# A nanobody at the helix and strand of a Paracoccus monooxygenase

The target, a monooxygenase from Paracoccus: MQLIVRYTHADPATFRTAFDADAEDRGRNGLTLLQLWREDDGHSWALFQVGNPKAARDYLKGAAAVFAAQAGVTATDAHFVETV

The starting nanobody: DVQLVESGGGLVQPGGSLRLSCAASGRTSSILLIGWFRQAPGKEREFVVAIDWGGRTADAVSLEGRFTISRDNAKNTVYLQINSLRPEDTAVYYCASWEEVDTGSSLELRLKVYWGQGTLVTVSS

The two are predicted to dock like this:
Amino acid sequence: MQLIVRYTHADPATFRTAFDADAEDRGRNGLTLLQLWREDDGHSWALFQVGNPKAARDYLKGAAAVFAAQAGVTATDAHFVETV
Amino acid sequence: DVQLVESGGGLVQPGGSLRLSCAASGRTSSILLIGWFRQAPGKEREFVVAIDWGGRTADAVSLEGRFTISRDNAKNTVYLQINSLRPEDTAVYYCASWEEVDTGSSLELRLKVYWGQGTLVTVSS
């Protein structure tokens, strides 16, 4: 199972610094980064491999909220998907 | 809906202290994190400090512990204590909540920040 996430943020450099700093916490919670894309100055996309969707959801609602605050993320839109 | 109402802003002298309040009302069960941002004239809004329901706090690294968040769960209120105020602390201070938005789908997770109207803090030089 994979997770596609769109982040709405204010500043791409601030977002990227915080996103890179969050890598260990993400990895401990079973999110493996596969791709990171920049759409424009206010939006970025990430694709993760997910081992446990419940644990990923719990992480995004818990510890990842602190990441979002530090990254200047004001909206997160995440979708769980399967490879076909 | 959640409503956030800030209070406690005003004019203070350098070296002084101020306590800001943010009262949350409505469907507060959707709140994952609540905290404070600030926006100085001509600058982007910046993160100050936040707290979750477990009482864990996180602050902006650059603020050196001069900003302390606390909460009163009985009143659904968070407080920002600002000590040793400096002229560069002059800004509009916004209460903010990071909330889960119900999408009706277990295959989606949507999170958004909601803002109060802000309270002005002015530190005279």
């Amino acid at each position: 199972m994979q997770l596609i996430v769109r982040y709405t943020h204010a500043d791409p450099a601030t977002f990227r610094t915080a996103f890179d700093a969050d890598a260990e916490d993400r990895g401990r919670n079973g999110l493996t980064l596969l791709q990171l894309w920049r759409e424009d100055d206010g939006h970025s996309w990430a694709l993760f491999q997910v081992g446990n969707p419940k644990a990923a959801r719990d992480y995004l609602k818990g510890a990842a909220a602190v990441f979002a605050a530090q990254a200047g993320v004001t909206a997160t839109d995440a979708h769980f998907v399967e490879t076909v | 809906d959640v409503q956030l109402v800030e209070s406690g802003g005003g004019l203070v002298q350098p070296g002084g202290s101020l306590r800001l309040s943010c009262a949350a009302s409505g469907r507060t069960s959707s709140i994952l994190l609540i905290g404070w941002f600030r926006q100085a004239p001509g600058k982007e809004r910046e993160f100050v400090v936040a707290i979750d329901w477990g009482g864990r706090t996180a602050d902006a690294v650059s603020l050196e512990g001069r900003f302390t968040i606390s909460r009163d769960n009985a009143k659904n209120t968070v407080y920002l204590q600002i000590n040793s105020l400096r002229p560069e602390d002059t800004a509009v201070y916004y209460c903010a909540s990071w909330e889960e938005v119900d999408t009706g789908s277990s295959l989606e997770l949507r999170l958004k920040v909601y803002w109060g109207q802000g309270t002005l803090v002015t530190v005279s030089s």

The site consisted of a helical stretch of the target, from Arg57 to Gln70, and a neighbouring strand, from Thr74 to Phe80. The nanobody's CDR3 lay along the strand and paired with its backbone, while CDR1, CDR2 and part of the framework met the helix. Numbering is sequential along each chain and follows no antibody scheme.

All structures and binding outcomes here came from computation, not experiment. Each mutant was compared with its parent, the best design up to that point.

## The CDR3 strand

Threonines in place of Arg110 and Val113 were predicted to be damaging. Thr113 preserved valine's backbone hydrogen bond and packing with target Thr74, but Thr110 was short and uncharged, and the salt bridge to target Asp77 disappeared. That loss was the likelier cause, although the replacements were not separated.

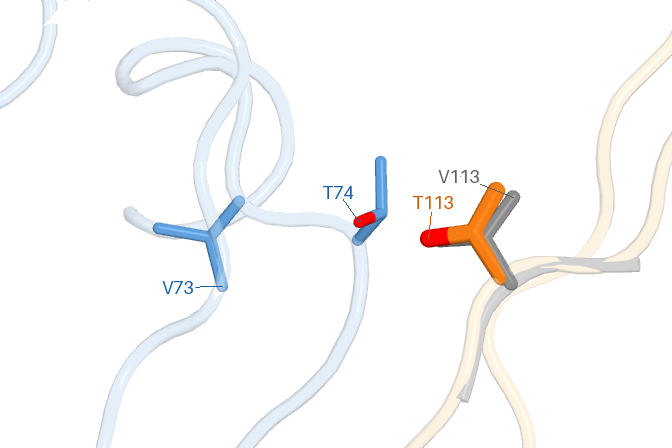
Threonine in place of Val113 near target Val73 and Thr74, with the old side chain gray, the new one orange and target residues blue. Only one of the repeated predictions is pictured each time, with dashes for its possible hydrogen bonds; the text follows the consensus of the predictions, so the two can differ.

With phenylalanine in place of Leu111, predicted affinity increased. Leucine had packed only against target Thr76. The ring retained that contact and the backbone hydrogen bond there, and also reached Leu60 and Lys61 on the target helix. Spanning helix and strand with a larger nonpolar surface probably outweighed the contacts lost elsewhere. This mutant became the parent.

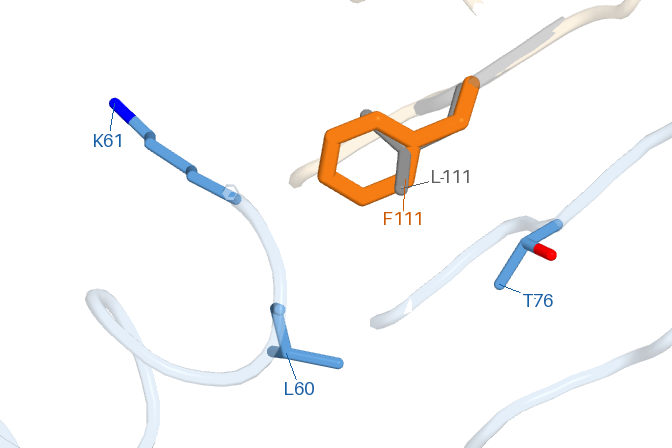
Phenylalanine in place of Leu111, with target Leu60, Lys61 and Thr76.

Tyrosine in place of Leu109 was predicted to destabilize the complex. Leucine had rested against target Leu60 and Phe80. Tyrosine hydrogen-bonded to the Leu60 backbone and packed on Leu60 and Ala78, but left Phe80. The binder's Trp98 also shifted from target Ala65 and Ala68 to Ala69, suggesting that the new ring disturbed the surrounding fit.

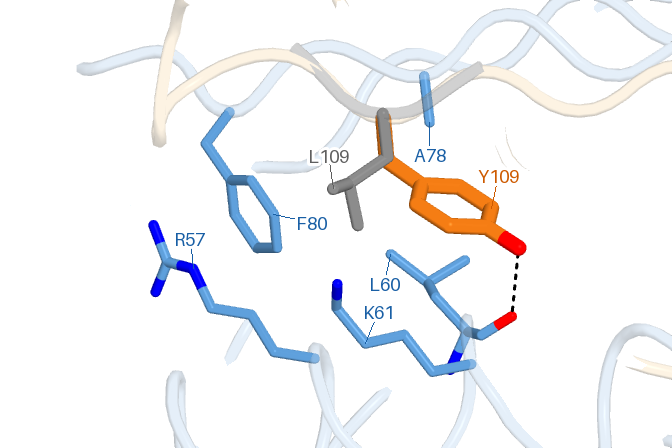
Tyrosine in place of Leu109, with target Arg57, Leu60, Lys61, Ala78 and Phe80.

Leucine in place of Phe111, together with glutamate in place of Lys112, decreased predicted affinity. Position 111 lost its reach to target Leu60 and Lys61, while neither lysine nor glutamate at 112 did more than graze the target strand. Removal of the ring was a sufficient explanation, though the charge reversal may have contributed.

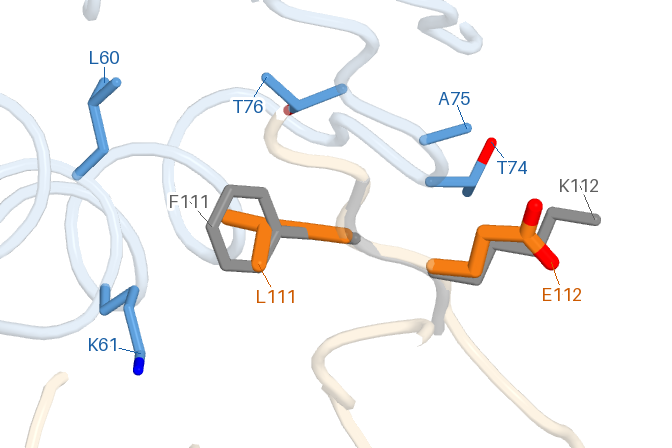
Leucine in place of Phe111 and glutamate in place of Lys112, with target Leu60, Lys61 and Thr74 to Thr76.

## CDR1 and the target helix

Phenylalanine in place of Leu33 and leucine in place of Glu100 were together predicted to be severely damaging. In CDR1, Phe33 kept leucine's contacts with target Ala65 and Val66 and added Gly62. In CDR3, Leu100 could not reproduce glutamate's salt bridge to target Lys61 and scarcely met that residue. The broken ion pair was the most visible cost, but either replacement could have mattered.

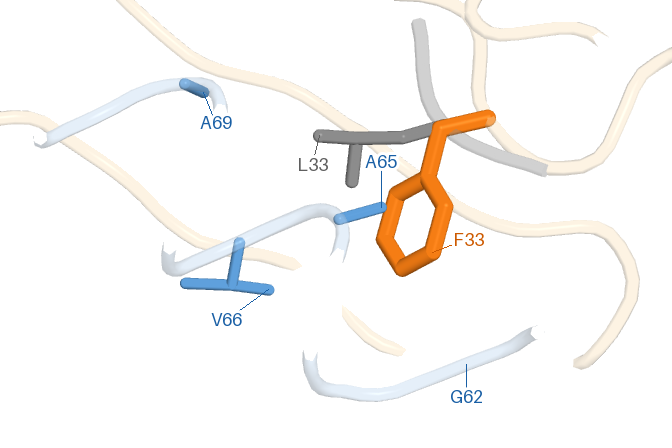
Phenylalanine in place of Leu33, with target Gly62, Ala65, Val66 and Ala69.

Predicted affinity fell steeply with asparagine in place of Leu33 and leucine in place of Val113. Asn33 hydrogen-bonded to the backbone of target Lys61 but let go of Val66, and the binder's Leu32 and Glu100 stopped packing on Lys61. Leu113 met target Thr74 as valine had. A polar amide probably suited the nonpolar helix face poorly, although its effect was not isolated.

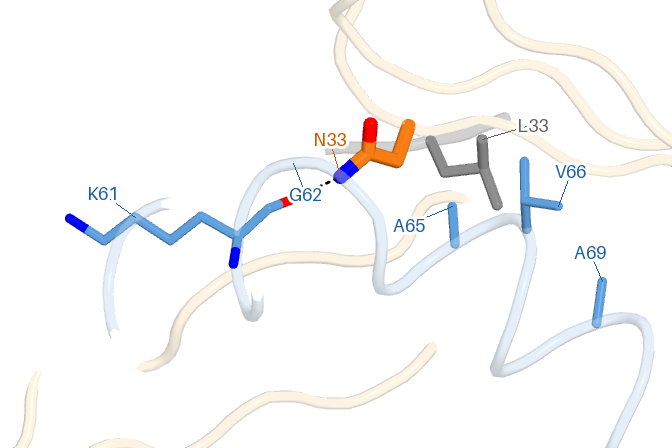
Asparagine in place of Leu33, with target Lys61, Gly62, Ala65, Val66 and Ala69.

## The seam between helix and strand

Tyrosine in place of Leu109, combined with arginine in place of Lys112, was predicted to be tolerated, with essentially no change, and the parent was retained. Tyr109 again bonded to the backbone of target Leu60 and left Phe80. Unlike the loosely placed lysine, Arg112 packed on target Ala75, hydrogen-bonded to the Thr76 backbone and formed a salt bridge with Asp77. Since Tyr109 alone had been unfavorable, arginine apparently offset its cost.

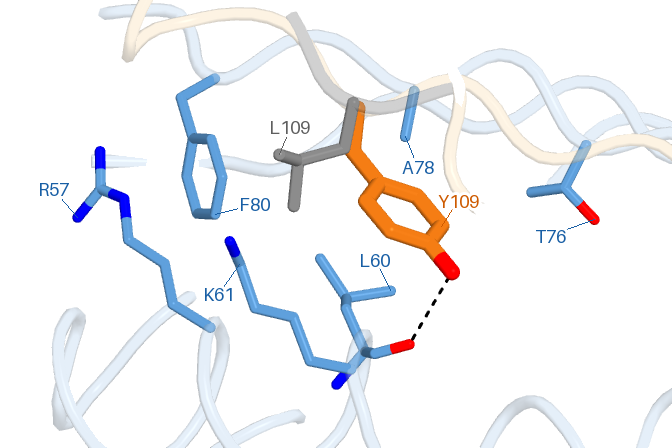
Tyrosine in place of Leu109, with target Arg57, Leu60, Lys61, Thr76, Ala78 and Phe80.

Aspartate in place of Leu109 was predicted to destabilize the complex greatly. It gained a salt bridge to target Arg57 but surrendered the packing on Leu60 and Phe80, and the binder's Trp98 withdrew from target Val73, Thr74 and Ala75. A carboxylate is costly to remove from water, and the ion pair seemingly could not compensate in these hydrophobic surroundings.

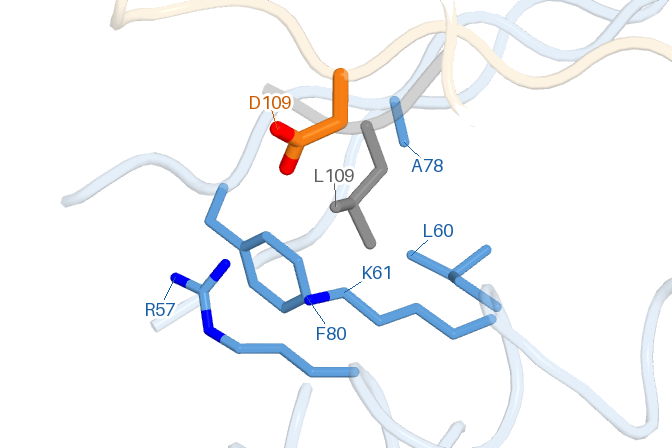
Aspartate in place of Leu109, with target Arg57, Leu60, Lys61, Ala78 and Phe80.

With tryptophan in place of Phe111, predicted affinity decreased sharply. The indole hydrogen-bonded to target Thr76 and packed on Ala68 and Val73 through Thr76, but abandoned Leu60 and Lys61. The binder's Trp98 meanwhile lost target Ala65 and Ala68. The larger ring was probably too bulky for phenylalanine's position and intruded on its neighbour's.

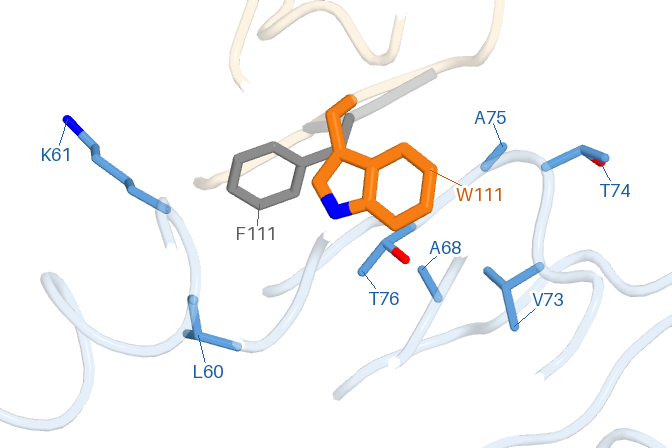
Tryptophan in place of Phe111, with target Leu60, Lys61, Ala68 and Val73 to Thr76.

Asparagine in place of Leu109 was predicted to be highly damaging. It kept the backbone pairing with target Ala78 and still touched Leu60, but lost Phe80. Taken with aspartate, this suggested that a small polar side chain, charged or neutral, offered too little nonpolar surface here.

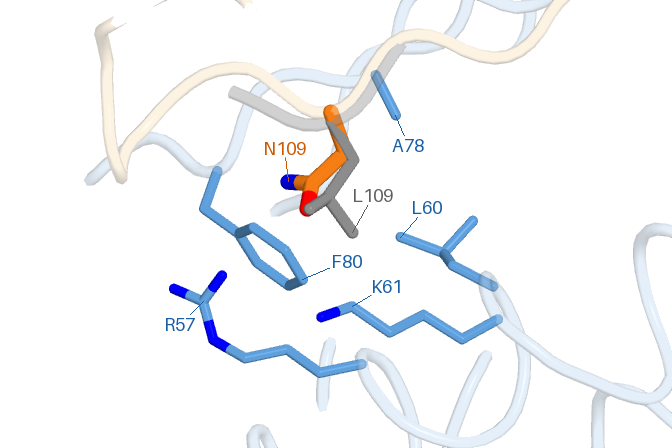
Asparagine in place of Leu109, with target Arg57, Leu60, Lys61, Ala78 and Phe80.

## The helix face and its borders

Isoleucine in place of Ala58 in CDR2, along with leucine in place of Phe111, lowered predicted affinity. Ile58 packed against target Val66, which alanine had only brushed, but the binder's Leu33 lost that same residue. Leu111 reached target Lys61 and Thr76 but not Leu60. The CDR2 gain thus looked like an exchange of contacts that failed to make up for the missing ring.

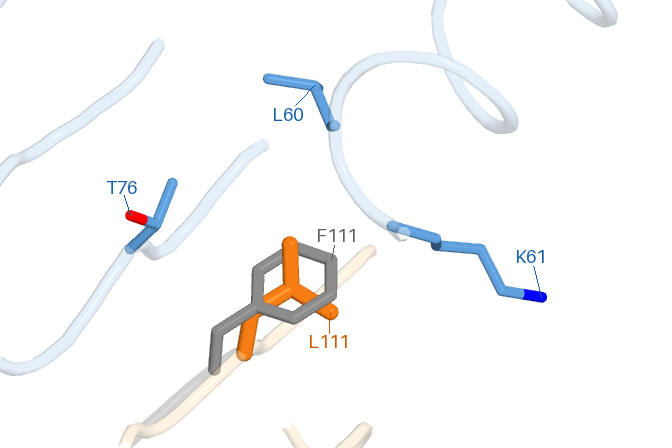
Leucine in place of Phe111, with target Leu60, Lys61 and Thr76.

On its own, phenylalanine in place of Leu33 was predicted to destabilize the complex. The ring kept target Ala65 but traded Val66 for Ala69, and it may have fitted the helix less snugly than leucine. The penalty was smaller than when Leu100 accompanied it, which implied that removing Glu100 had carried a cost of its own.

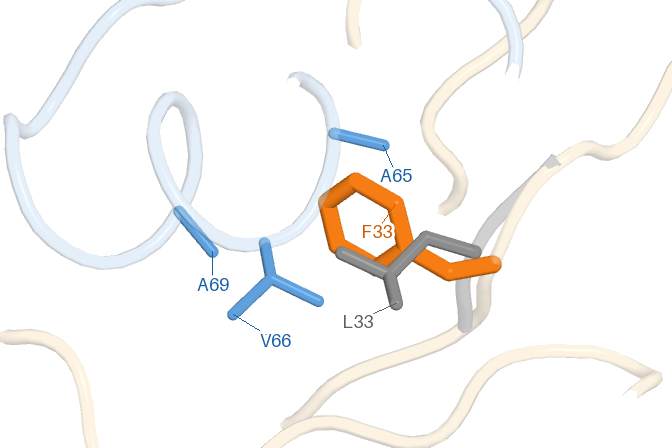
Phenylalanine in place of Leu33, with target Ala65, Val66 and Ala69.

Predicted affinity decreased with tyrosine in place of Phe111 and leucine in place of Val113. Tyr111 held target Leu60 and Thr76 but found no hydrogen bond for its hydroxyl, and both it and the binder's Glu100 ceased packing on target Lys61. Leu113 kept valine's contacts with target Thr74. An unsatisfied hydroxyl was a plausible cause, though the two replacements could not be disentangled.

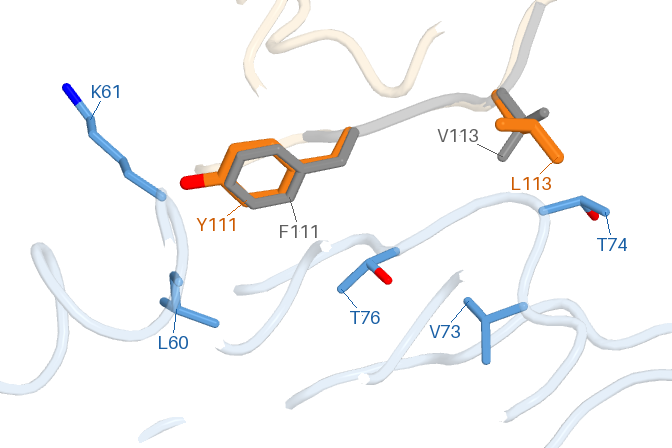
Tyrosine in place of Phe111 and leucine in place of Val113, with target Leu60, Lys61, Val73, Thr74 and Thr76.

## Along the CDR3 loop

Tyrosines in place of Trp98 and Leu109 were predicted to be advantageous. Tyr98 gave up tryptophan's packing along target Val73 to Thr76, but held Ala65 and Ala68 and hydrogen-bonded to Thr76. Tyr109 now kept target Leu60 and Phe80, added Lys61, and both packed against and hydrogen-bonded to Arg57. Because Tyr109 had been unfavorable beside Trp98, the smaller ring at 98 may have let it settle differently. Tyr98 was never tried alone. Both replacements passed into the new parent.

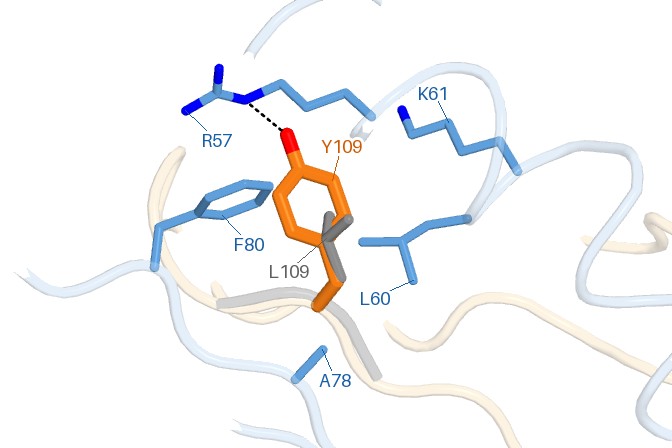
Tyrosine in place of Leu109, with target Arg57, Leu60, Lys61, Ala78 and Phe80.

Glutamine in place of Arg110 caused a large decrease in predicted affinity. The salt bridge to target Asp77 gave way to a neutral hydrogen bond and packing, and the binder's Tyr98 lost its bond to target Thr76. As with the earlier threonine, the result suggested that Asp77 needed a positively charged partner.

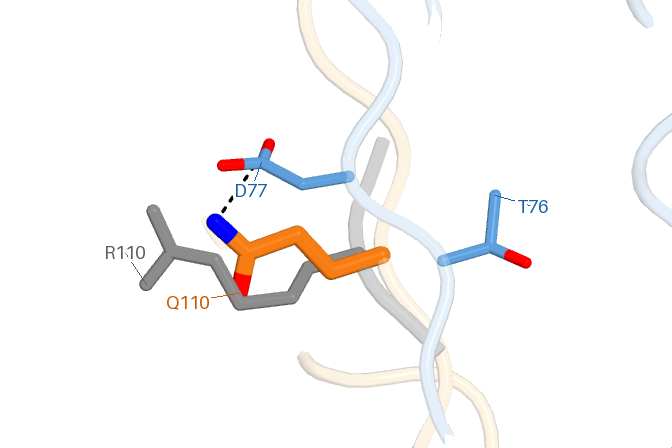
Glutamine in place of Arg110, with target Thr76 and Asp77.

Proline in place of Ser106 was predicted to be strongly destabilizing. Serine had made only a glancing contact with target Arg57, whereas the proline backbone hydrogen-bonded to it. Farther away, however, the binder's Tyr98 lost target Ala65 and Thr76, and Phe111 lost target Leu60. The local contacts did not explain the outcome, but proline's constrained backbone may have repositioned the loop.

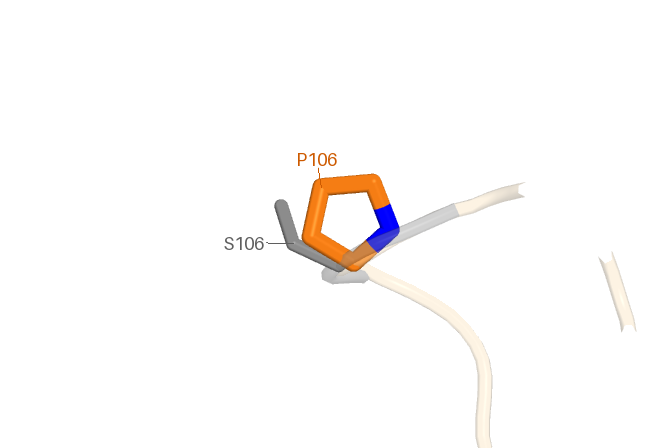
Proline in place of Ser106, with no target residue near enough to be drawn.

## The interface as a whole

The best design carried Tyr98, Tyr109 and Phe111. Its modelled interface was confident, and its predicted binding was far better than that of the starting nanobody.

Its sequence: DVQLVESGGGLVQPGGSLRLSCAASGRTSSILLIGWFRQAPGKEREFVVAIDWGGRTADAVSLEGRFTISRDNAKNTVYLQINSLRPEDTAVYYCASYEEVDTGSSLEYRFKVYWGQGTLVTVSS

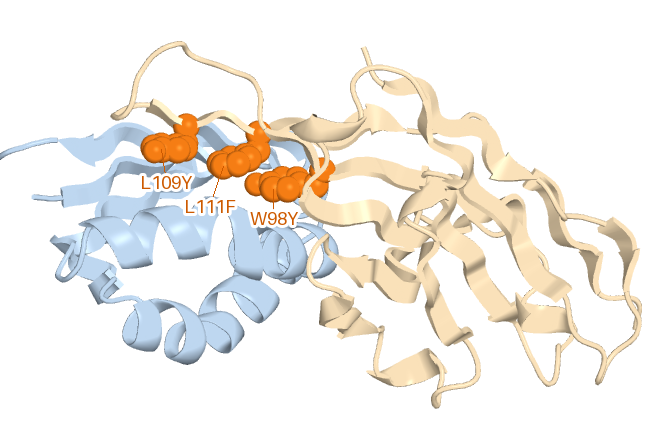
The final complex, with the target pale blue, the binder pale orange and side chains that differ from the start as orange spheres.

The predictions favored a CDR3 paired with the target strand through the backbones of binder residues 107, 109, 111 and 113, with hydrophobic side chains reaching across to target Leu60. Phenylalanine served best at 111. Position 109 favored leucine beside Trp98, and the best combination was tyrosine at both 98 and 109. Around this core, the predictions supported Arg110 opposite target Asp77, Leu33 against target Ala65 and Val66 and, less directly, Glu100 opposite target Lys61.

They argued against small polar residues at 109, tryptophan at 111, phenylalanine at 33, proline at 106 and removal of either salt bridge. A new polar contact tended not to pay when it came at the expense of existing packing.